Mutations in a minibinder directed at a GYD domain-containing protein

The target is a GYD domain-containing protein from Trebonia sp.

Target sequence: MSTYLYHLVQTPATLAKLIAAPEDRRQTIEPIYKAVGGSVLGFWYGVGGTDVYVLGDLPDDVVATALATRVTSSGAFSSVTTTKLLTVADMLTALGGSAATAAYRAPGEPA

Starting binder sequence: NNSSRSSETDDPADRAIIRAAERKANEPDPTAEERQIVIDFLEQYYGDDDHAIRIVQRAKDAAQ

Predicted structure:
Amino acid sequence: MSTYLYHLVQTPATLAKLIAAPEDRRQTIEPIYKAVGGSVLGFWYGVGGTDVYVLGDLPDDVVATALATRVTSSGAFSSVTTTKLLTVADMLTALGGSAATAAYRAPGEPA
Amino acid sequence: NNSSRSSETDDPADRAIIRAAERKANEPDPTAEERQIVIDFLEQYYGDDDHAIRIVQRAKDAAQ
């Protein structure tokens, strides 16, 4: 189980359809998340209404990618971006590992 | 297991989504709502996929 942020950009055609027949898109997608063992944590529009942000938990990267590619193939969005998020605890663990790996050589640096 | 090709392609994304829904349906002691969520999802998006049809039938039989 991991946390993912989707950023979706609605096409003009999608916006036109939603203007003609407004719907609560969070209610539409929550069952999809639940059916695959996930949950929606948040659903927002950017000011202006073109951008959609969906924060949720999904079982793994494969399920998260499969949903993103299915959504992209629908043609309703001109862009779908997936960001896998770290918790604060994950980030603290990663920072501890960076300190332990101080021997990293940047590309092109001598041995 | 997905030999009937009820979708136009043998898409790995479709297989992953259907398997995630199957895992959800097979959790111990699902609520009637949780069971119905999986049924509705698979019927809406994968209603002609043979694997999804079997999952739905098993979930409906378990609800009786």

All structures and changes in binding described here are computed predictions, not measurements.

Candidate 1. For the Pro30Leu + His51Gln variant, binding to the target is predicted to improve, and it becomes the parent sequence. Binder position 30 lies in a loop and position 51 in helix 3. Neither holds a lasting contact with the target before or after mutation, so the contacts do not explain the gain.

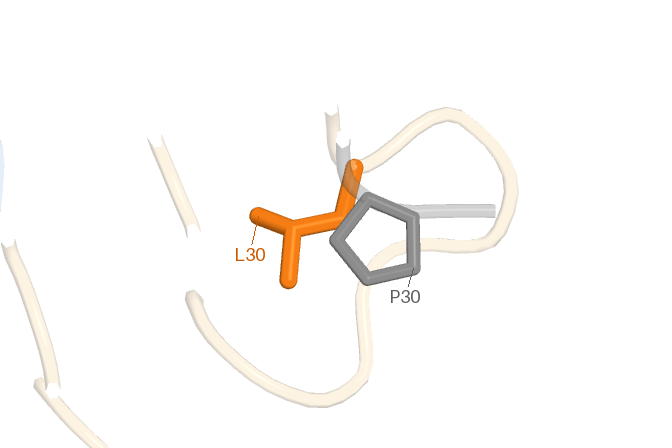
Pro30Leu, with no target residue near enough to draw; close-ups show old side chains in gray, new ones in orange and target residues in blue. Dashes in these pictures mark polar contacts in a single prediction; the text follows the consensus of the predictions, so the two can differ.

Candidate 2. Asp14Glu + Ala20Val + Ile37Tyr + Phe41Tyr makes predicted binding far weaker, and the parent sequence is kept. In the parent, Asp14 forms a salt bridge with target Arg70, while Ala20, Ile37 and Phe41 together cover target Pro31, Ile32, Lys34, Ala35 and Val36. The variant cannot be placed reliably on the target. Every replacement is larger, and the tyrosines bring hydroxyl groups to a mostly nonpolar patch, so crowding and misplaced polarity are both plausible causes.

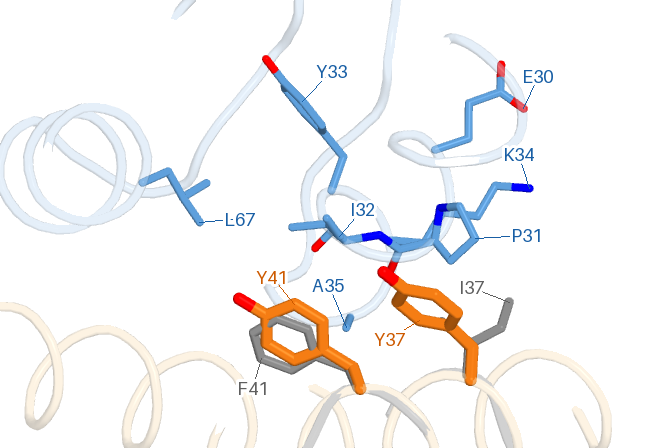
Ile37Tyr + Phe41Tyr, overlaid on the parent pose, with target residues Glu30 to Ala35 and Leu67.

Candidate 3. With Asp14Thr + Ala20Leu included, the binder is expected to fall far short of the parent sequence, which is retained. No dependable binding geometry emerges. Both mutations lie in helix 1, where threonine lacks the charge that pairs Asp14 with target Arg70, and leucine may be too large for the space Ala20 occupies against target Val36.

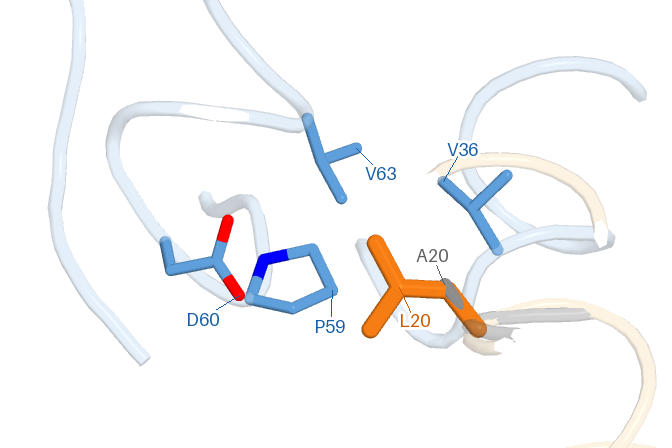
Ala20Leu, overlaid on the parent pose, with target Val36, Pro59, Asp60 and Val63.

Candidate 4. The Asp10Ile + Arg23Lys variant's computed affinity is roughly maintained, and the parent sequence stays as it is. In binder helix 1, position 10 makes no persistent contact as either aspartate or isoleucine. Arg23 only grazes target Pro59 and Asp60, and lysine gives up that contact, which suggests that it contributes little.

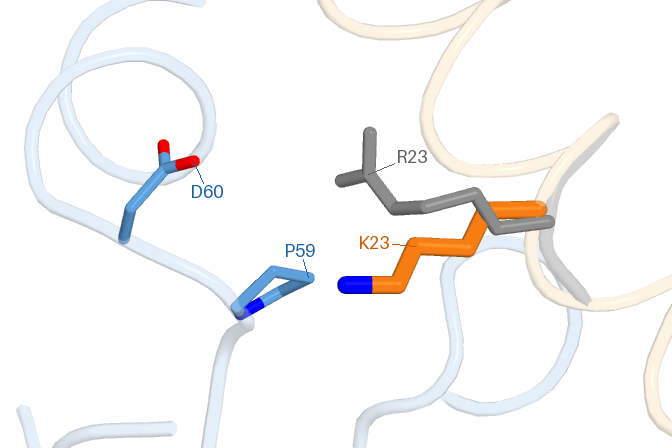
Arg23Lys beside target Pro59 and Asp60.

Candidate 5. For the Phe41Leu + Tyr46Trp variant, the modelled interface is far weaker, and neither mutation is kept. In the parent, Phe41 of helix 2 rests against target Ile32, Ala35 and Val36, while the loop residue Tyr46 lies against target Arg70 and hydrogen-bonds to it. The variant's placement is uncertain. Leucine offers less surface than the phenyl ring and tryptophan lacks the tyrosine hydroxyl, so either mutation could be responsible.

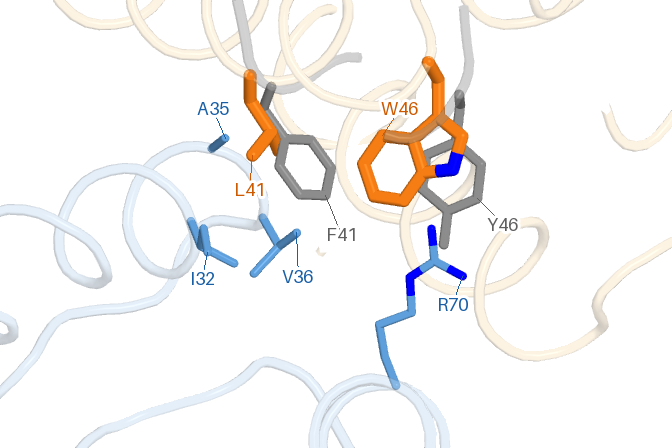
Phe41Leu + Tyr46Trp with target Ile32, Ala35, Val36 and Arg70.

Candidate 6. Asp14Leu + Ile17Ser + Ala21Met + Lys24His sharply lowers predicted binding and is not carried forward. In parent helix 1, Asp14 pairs with target Arg70, Ile17 covers target Ala66, Ala21 brushes target Ala35 and Val36, and Lys24 lies along target Ala35 and Gly37. No reliable complex is obtained for the variant. Removing a charge pair and a hydrophobic side chain from the same helix face probably costs much, although the individual effects cannot be separated.

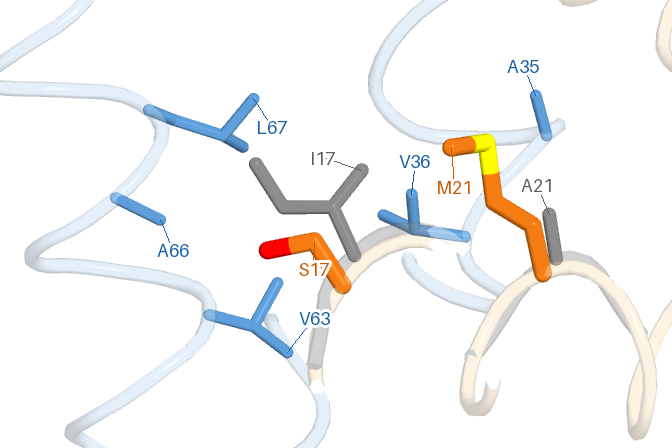
Ile17Ser + Ala21Met, overlaid on the parent pose, with target Ala35, Val36, Val63, Ala66 and Leu67.

Candidate 7. A binder carrying Ala16Ile + Ala20Met is predicted to underperform the parent sequence by a wide margin and is set aside. The parent's alanines in helix 1 sit against target Val62 and Val36, respectively, whereas the variant has no well-defined position on the target. Small side chains may let the helix approach these valines closely, so that added bulk obstructs it even when that bulk is hydrophobic.

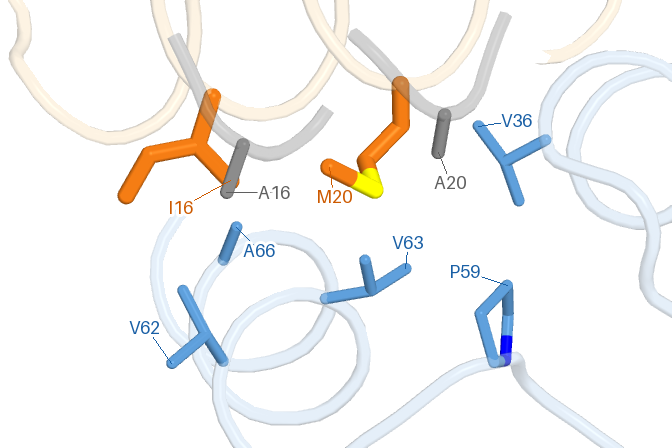
Ala16Ile + Ala20Met with target Val36, Pro59, Val62, Val63 and Ala66.

Candidate 8. The Ile17Val + Phe41Gln variant's predicted affinity decreases greatly, leaving the parent sequence in place. Binder Ile17 is seated on target Ala66, but the shorter valine only skims target Val36 and Ala66. Binder Gln41 still reaches target Ile32 and Ala35, and exchanges target Val36 for Pro31. A polar amide is probably a poor substitute for an aromatic ring on this nonpolar surface, though looser packing at position 17 may matter as well.

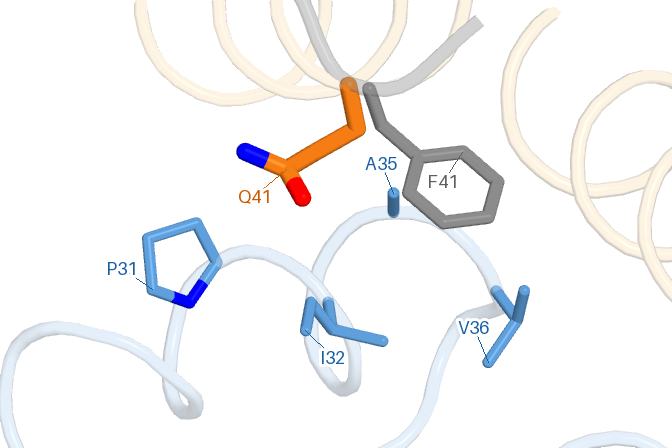
Phe41Gln with target Pro31, Ile32, Ala35 and Val36.

Candidate 9. For the Asp10Arg + Ala21Ile + Lys24Glu + Tyr45Phe variant, computed binding is far poorer, and the mutations are dropped. In the parent, Asp10 has no steady partner, Ala21 lightly touches target Ala35 and Val36, Lys24 meets target Ala35 and Gly37, and Tyr45 covers target Ile32. The variant cannot be positioned with confidence, so the cause remains open. Isoleucine may crowd position 21, and glutamate offers a shorter aliphatic stem than lysine for lying along the target.

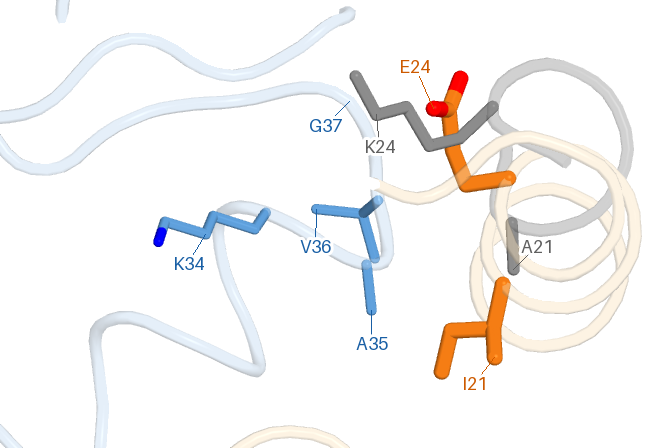
Ala21Ile + Lys24Glu with target Lys34, Ala35, Val36 and Gly37.

Candidate 10. Asn2Ser + Pro12Ala strengthens predicted binding, and the variant becomes the parent sequence. Neither helix 1 position engages the target steadily in either form, but contacts appear nearby. Binder Asp10 gains a salt bridge with target Arg70 and a hydrogen bond to target Ser73, and binder Ala13 now meets target Thr69. Replacing proline, which constrains the backbone, may let the helix settle differently, although that mutation is not tested alone.

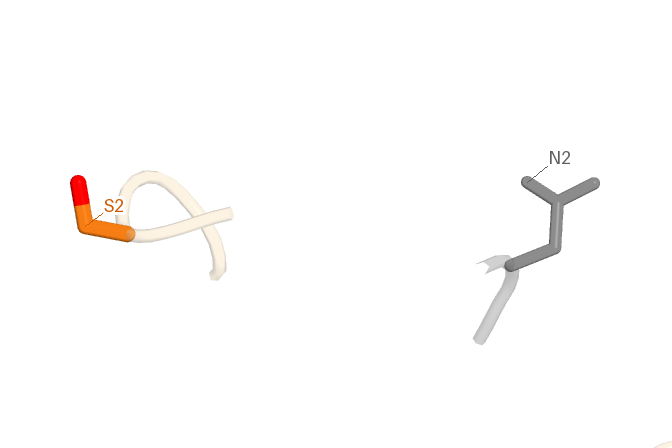
Asn2Ser, with the earlier binder overlaid on the variant's pose and no target residue near enough to draw.

Candidate 11. With Asp40Asn + Ala59Leu included, the binder is expected to track the parent sequence closely, and the pair is not adopted. Binder positions 40 in helix 2 and 59 in helix 3 have no stable target contacts before or after mutation. The hydrogen bond from binder Asp10 to target Ser73 disappears, suggesting that the interface does not depend heavily on it.

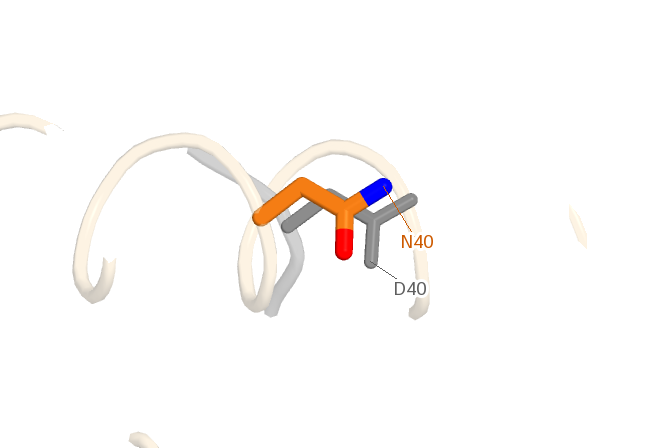
Asp40Asn, with no target residue within drawing range.

Candidate 12. The Ile17Lys + Tyr45Leu variant's modelled affinity falls steeply, and the parent sequence is retained. In the parent, Ile17 fits against target Ala66 and Leu67, and Tyr45 against target Ile32. No trustworthy arrangement is found for the variant. Lysine would bring a positive charge onto a nonpolar patch close to target Arg70, and leucine may lack the reach of the tyrosine ring.

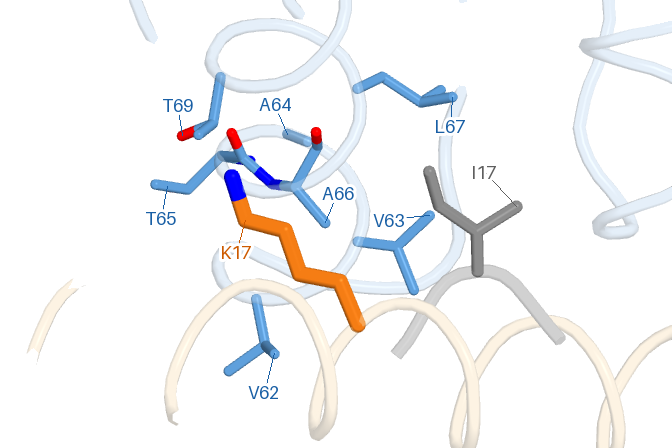
Ile17Lys, overlaid on the parent pose, with target residues Val62 to Leu67 and Thr69.

Candidate 13. For the Phe41Ile + Tyr45Val variant, the interface is predicted to be much weaker, and the parent sequence stands. Binder Ile41 keeps the contacts with target Ile32 and Ala35 and adds target Pro31, but binder Val45 no longer reaches target Ile32. Binder Asp10 also loses its links to target Arg70 and Ser73. Exchanging both aromatic rings for smaller, β-branched side chains, which suit helices less well, may shift the binder as a whole.

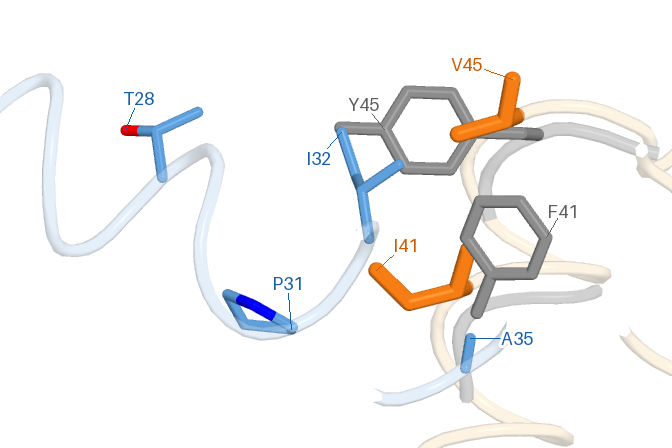
Phe41Ile + Tyr45Val with target Thr28, Pro31, Ile32 and Ala35.

Candidate 14. Thr9Glu + Asp10Ile + Gln44Glu + Asp50Glu improves computed binding, and all four mutations enter the parent sequence. Binder position 9 grazes target Thr69 as before, and positions 44 and 50 remain without steady partners. Binder Ile10 replaces the aspartate's salt bridge and hydrogen bond with nonpolar contact against the same target residues, Arg70 and Ser73. The aliphatic part of arginine can support such packing, but Asp10Ile also appears in candidate 4 without a gain, so it cannot be credited on its own.

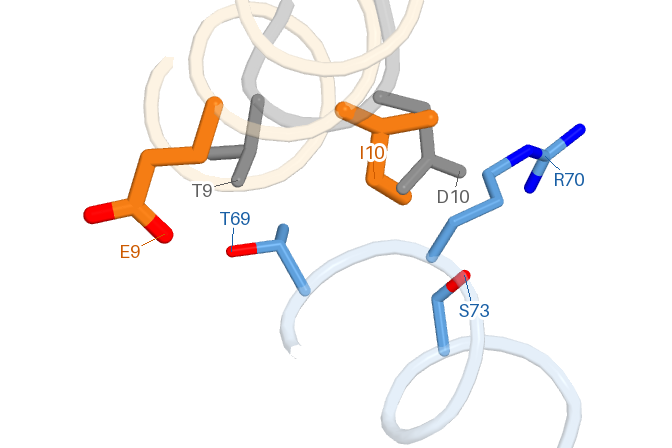
Thr9Glu + Asp10Ile with target Thr69, Arg70 and Ser73.

Candidate 15. With Glu9Asn + Ile37Leu, the binder is predicted to trail far behind the parent sequence, which is kept. Binder Asn9 loses the faint contact with target Thr69. In helix 2, Leu37 retains target Pro31 and Lys34 but loses Ala35. In helix 1, Ile10 parts from target Arg70 and Ser73, and Ala13 from target Thr69. Leucine and isoleucine differ only in branching, so shape may matter at position 37, though the mutation at position 9 could also dislodge its neighbours.

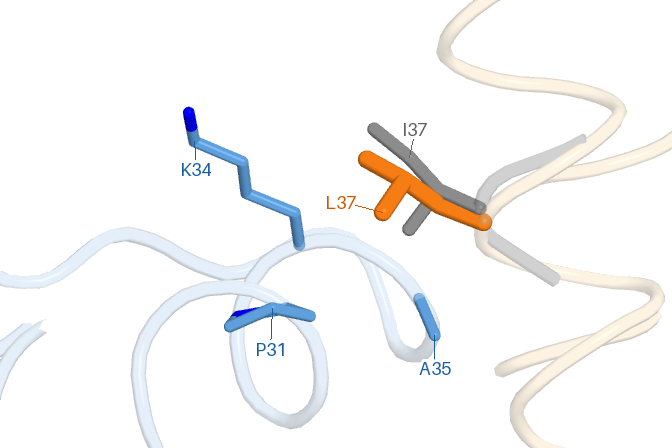
Ile37Leu with target Pro31, Lys34 and Ala35.

Candidate 16. The Ile10Lys + Lys24Arg + Phe41Val + Tyr45Phe variant's predicted affinity is greatly reduced, and the mutations are not kept. Binder Lys10 still touches target Ser73 but puts a positive charge beside target Arg70, where isoleucine makes nonpolar contact. Binder Arg24 and Val41 keep the earlier contacts and add target Val36 and Pro31, respectively, while Phe45 stays on target Ile32. Charge repulsion and the loss of the ring at position 41 may outweigh these additions.

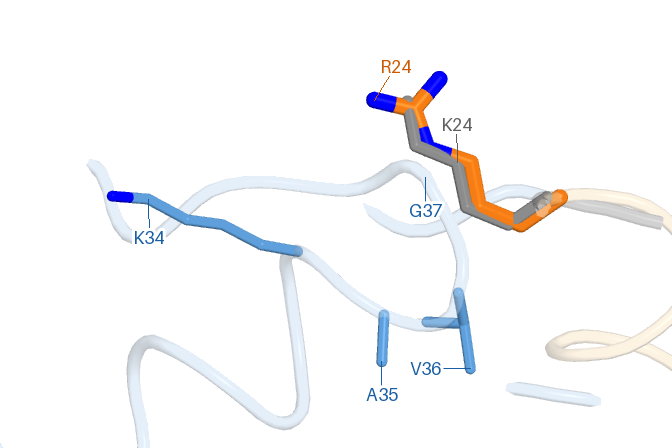
Lys24Arg with target Lys34, Ala35, Val36 and Gly37.

The best design is candidate 14, which has a confidently modelled interface and is predicted to bind far better than the starting binder. It carries Asn2Ser + Thr9Glu + Asp10Ile + Pro12Ala + Pro30Leu + Gln44Glu + Asp50Glu + His51Gln.

Final binder sequence: NSSSRSSEEIDAADRAIIRAAERKANEPDLTAEERQIVIDFLEEYYGDDEQAIRIVQRAKDAAQ

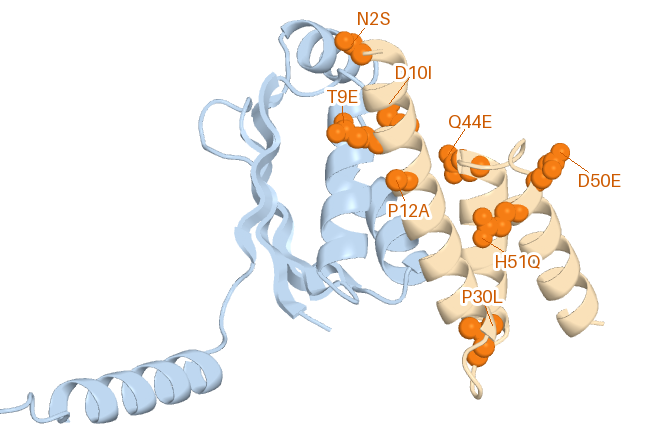
The final complex, with the target in pale blue, the binder in pale orange and side chains that differ from the start as orange spheres.

The predictions favor a closely fitted, largely nonpolar face formed by binder helices 1 and 2. On helix 1, this means an aspartate at position 14 to pair with target Arg70, and an isoleucine at 17 against target Ala66, Leu67 and Arg70. Small alanines at 13 and 20 meet target Ala66 and Thr69, and target Val36 and Val63, respectively, while binder Lys24 lies along target Ala35 and Gly37. Position 10 accommodates isoleucine or aspartate beside target Arg70 and Ser73. On helix 2, the favored arrangement has Ile37 against target Pro31, Lys34 and Ala35, Val38 against target Ala35, and the aromatic Phe41 and Tyr45 over target Ile32.

The predictions disfavor variants with positive charge at binder position 10, a replacement for Asp14, a shorter or polar residue at 17, added bulk at 16, 20 or 21, or substitutions at 24, 37, 41 and 45. Because every candidate combines mutations, these preferences are inferred from groups. All the predicted gains come from mutations at the edge of the interface or outside it, with its central residues left intact.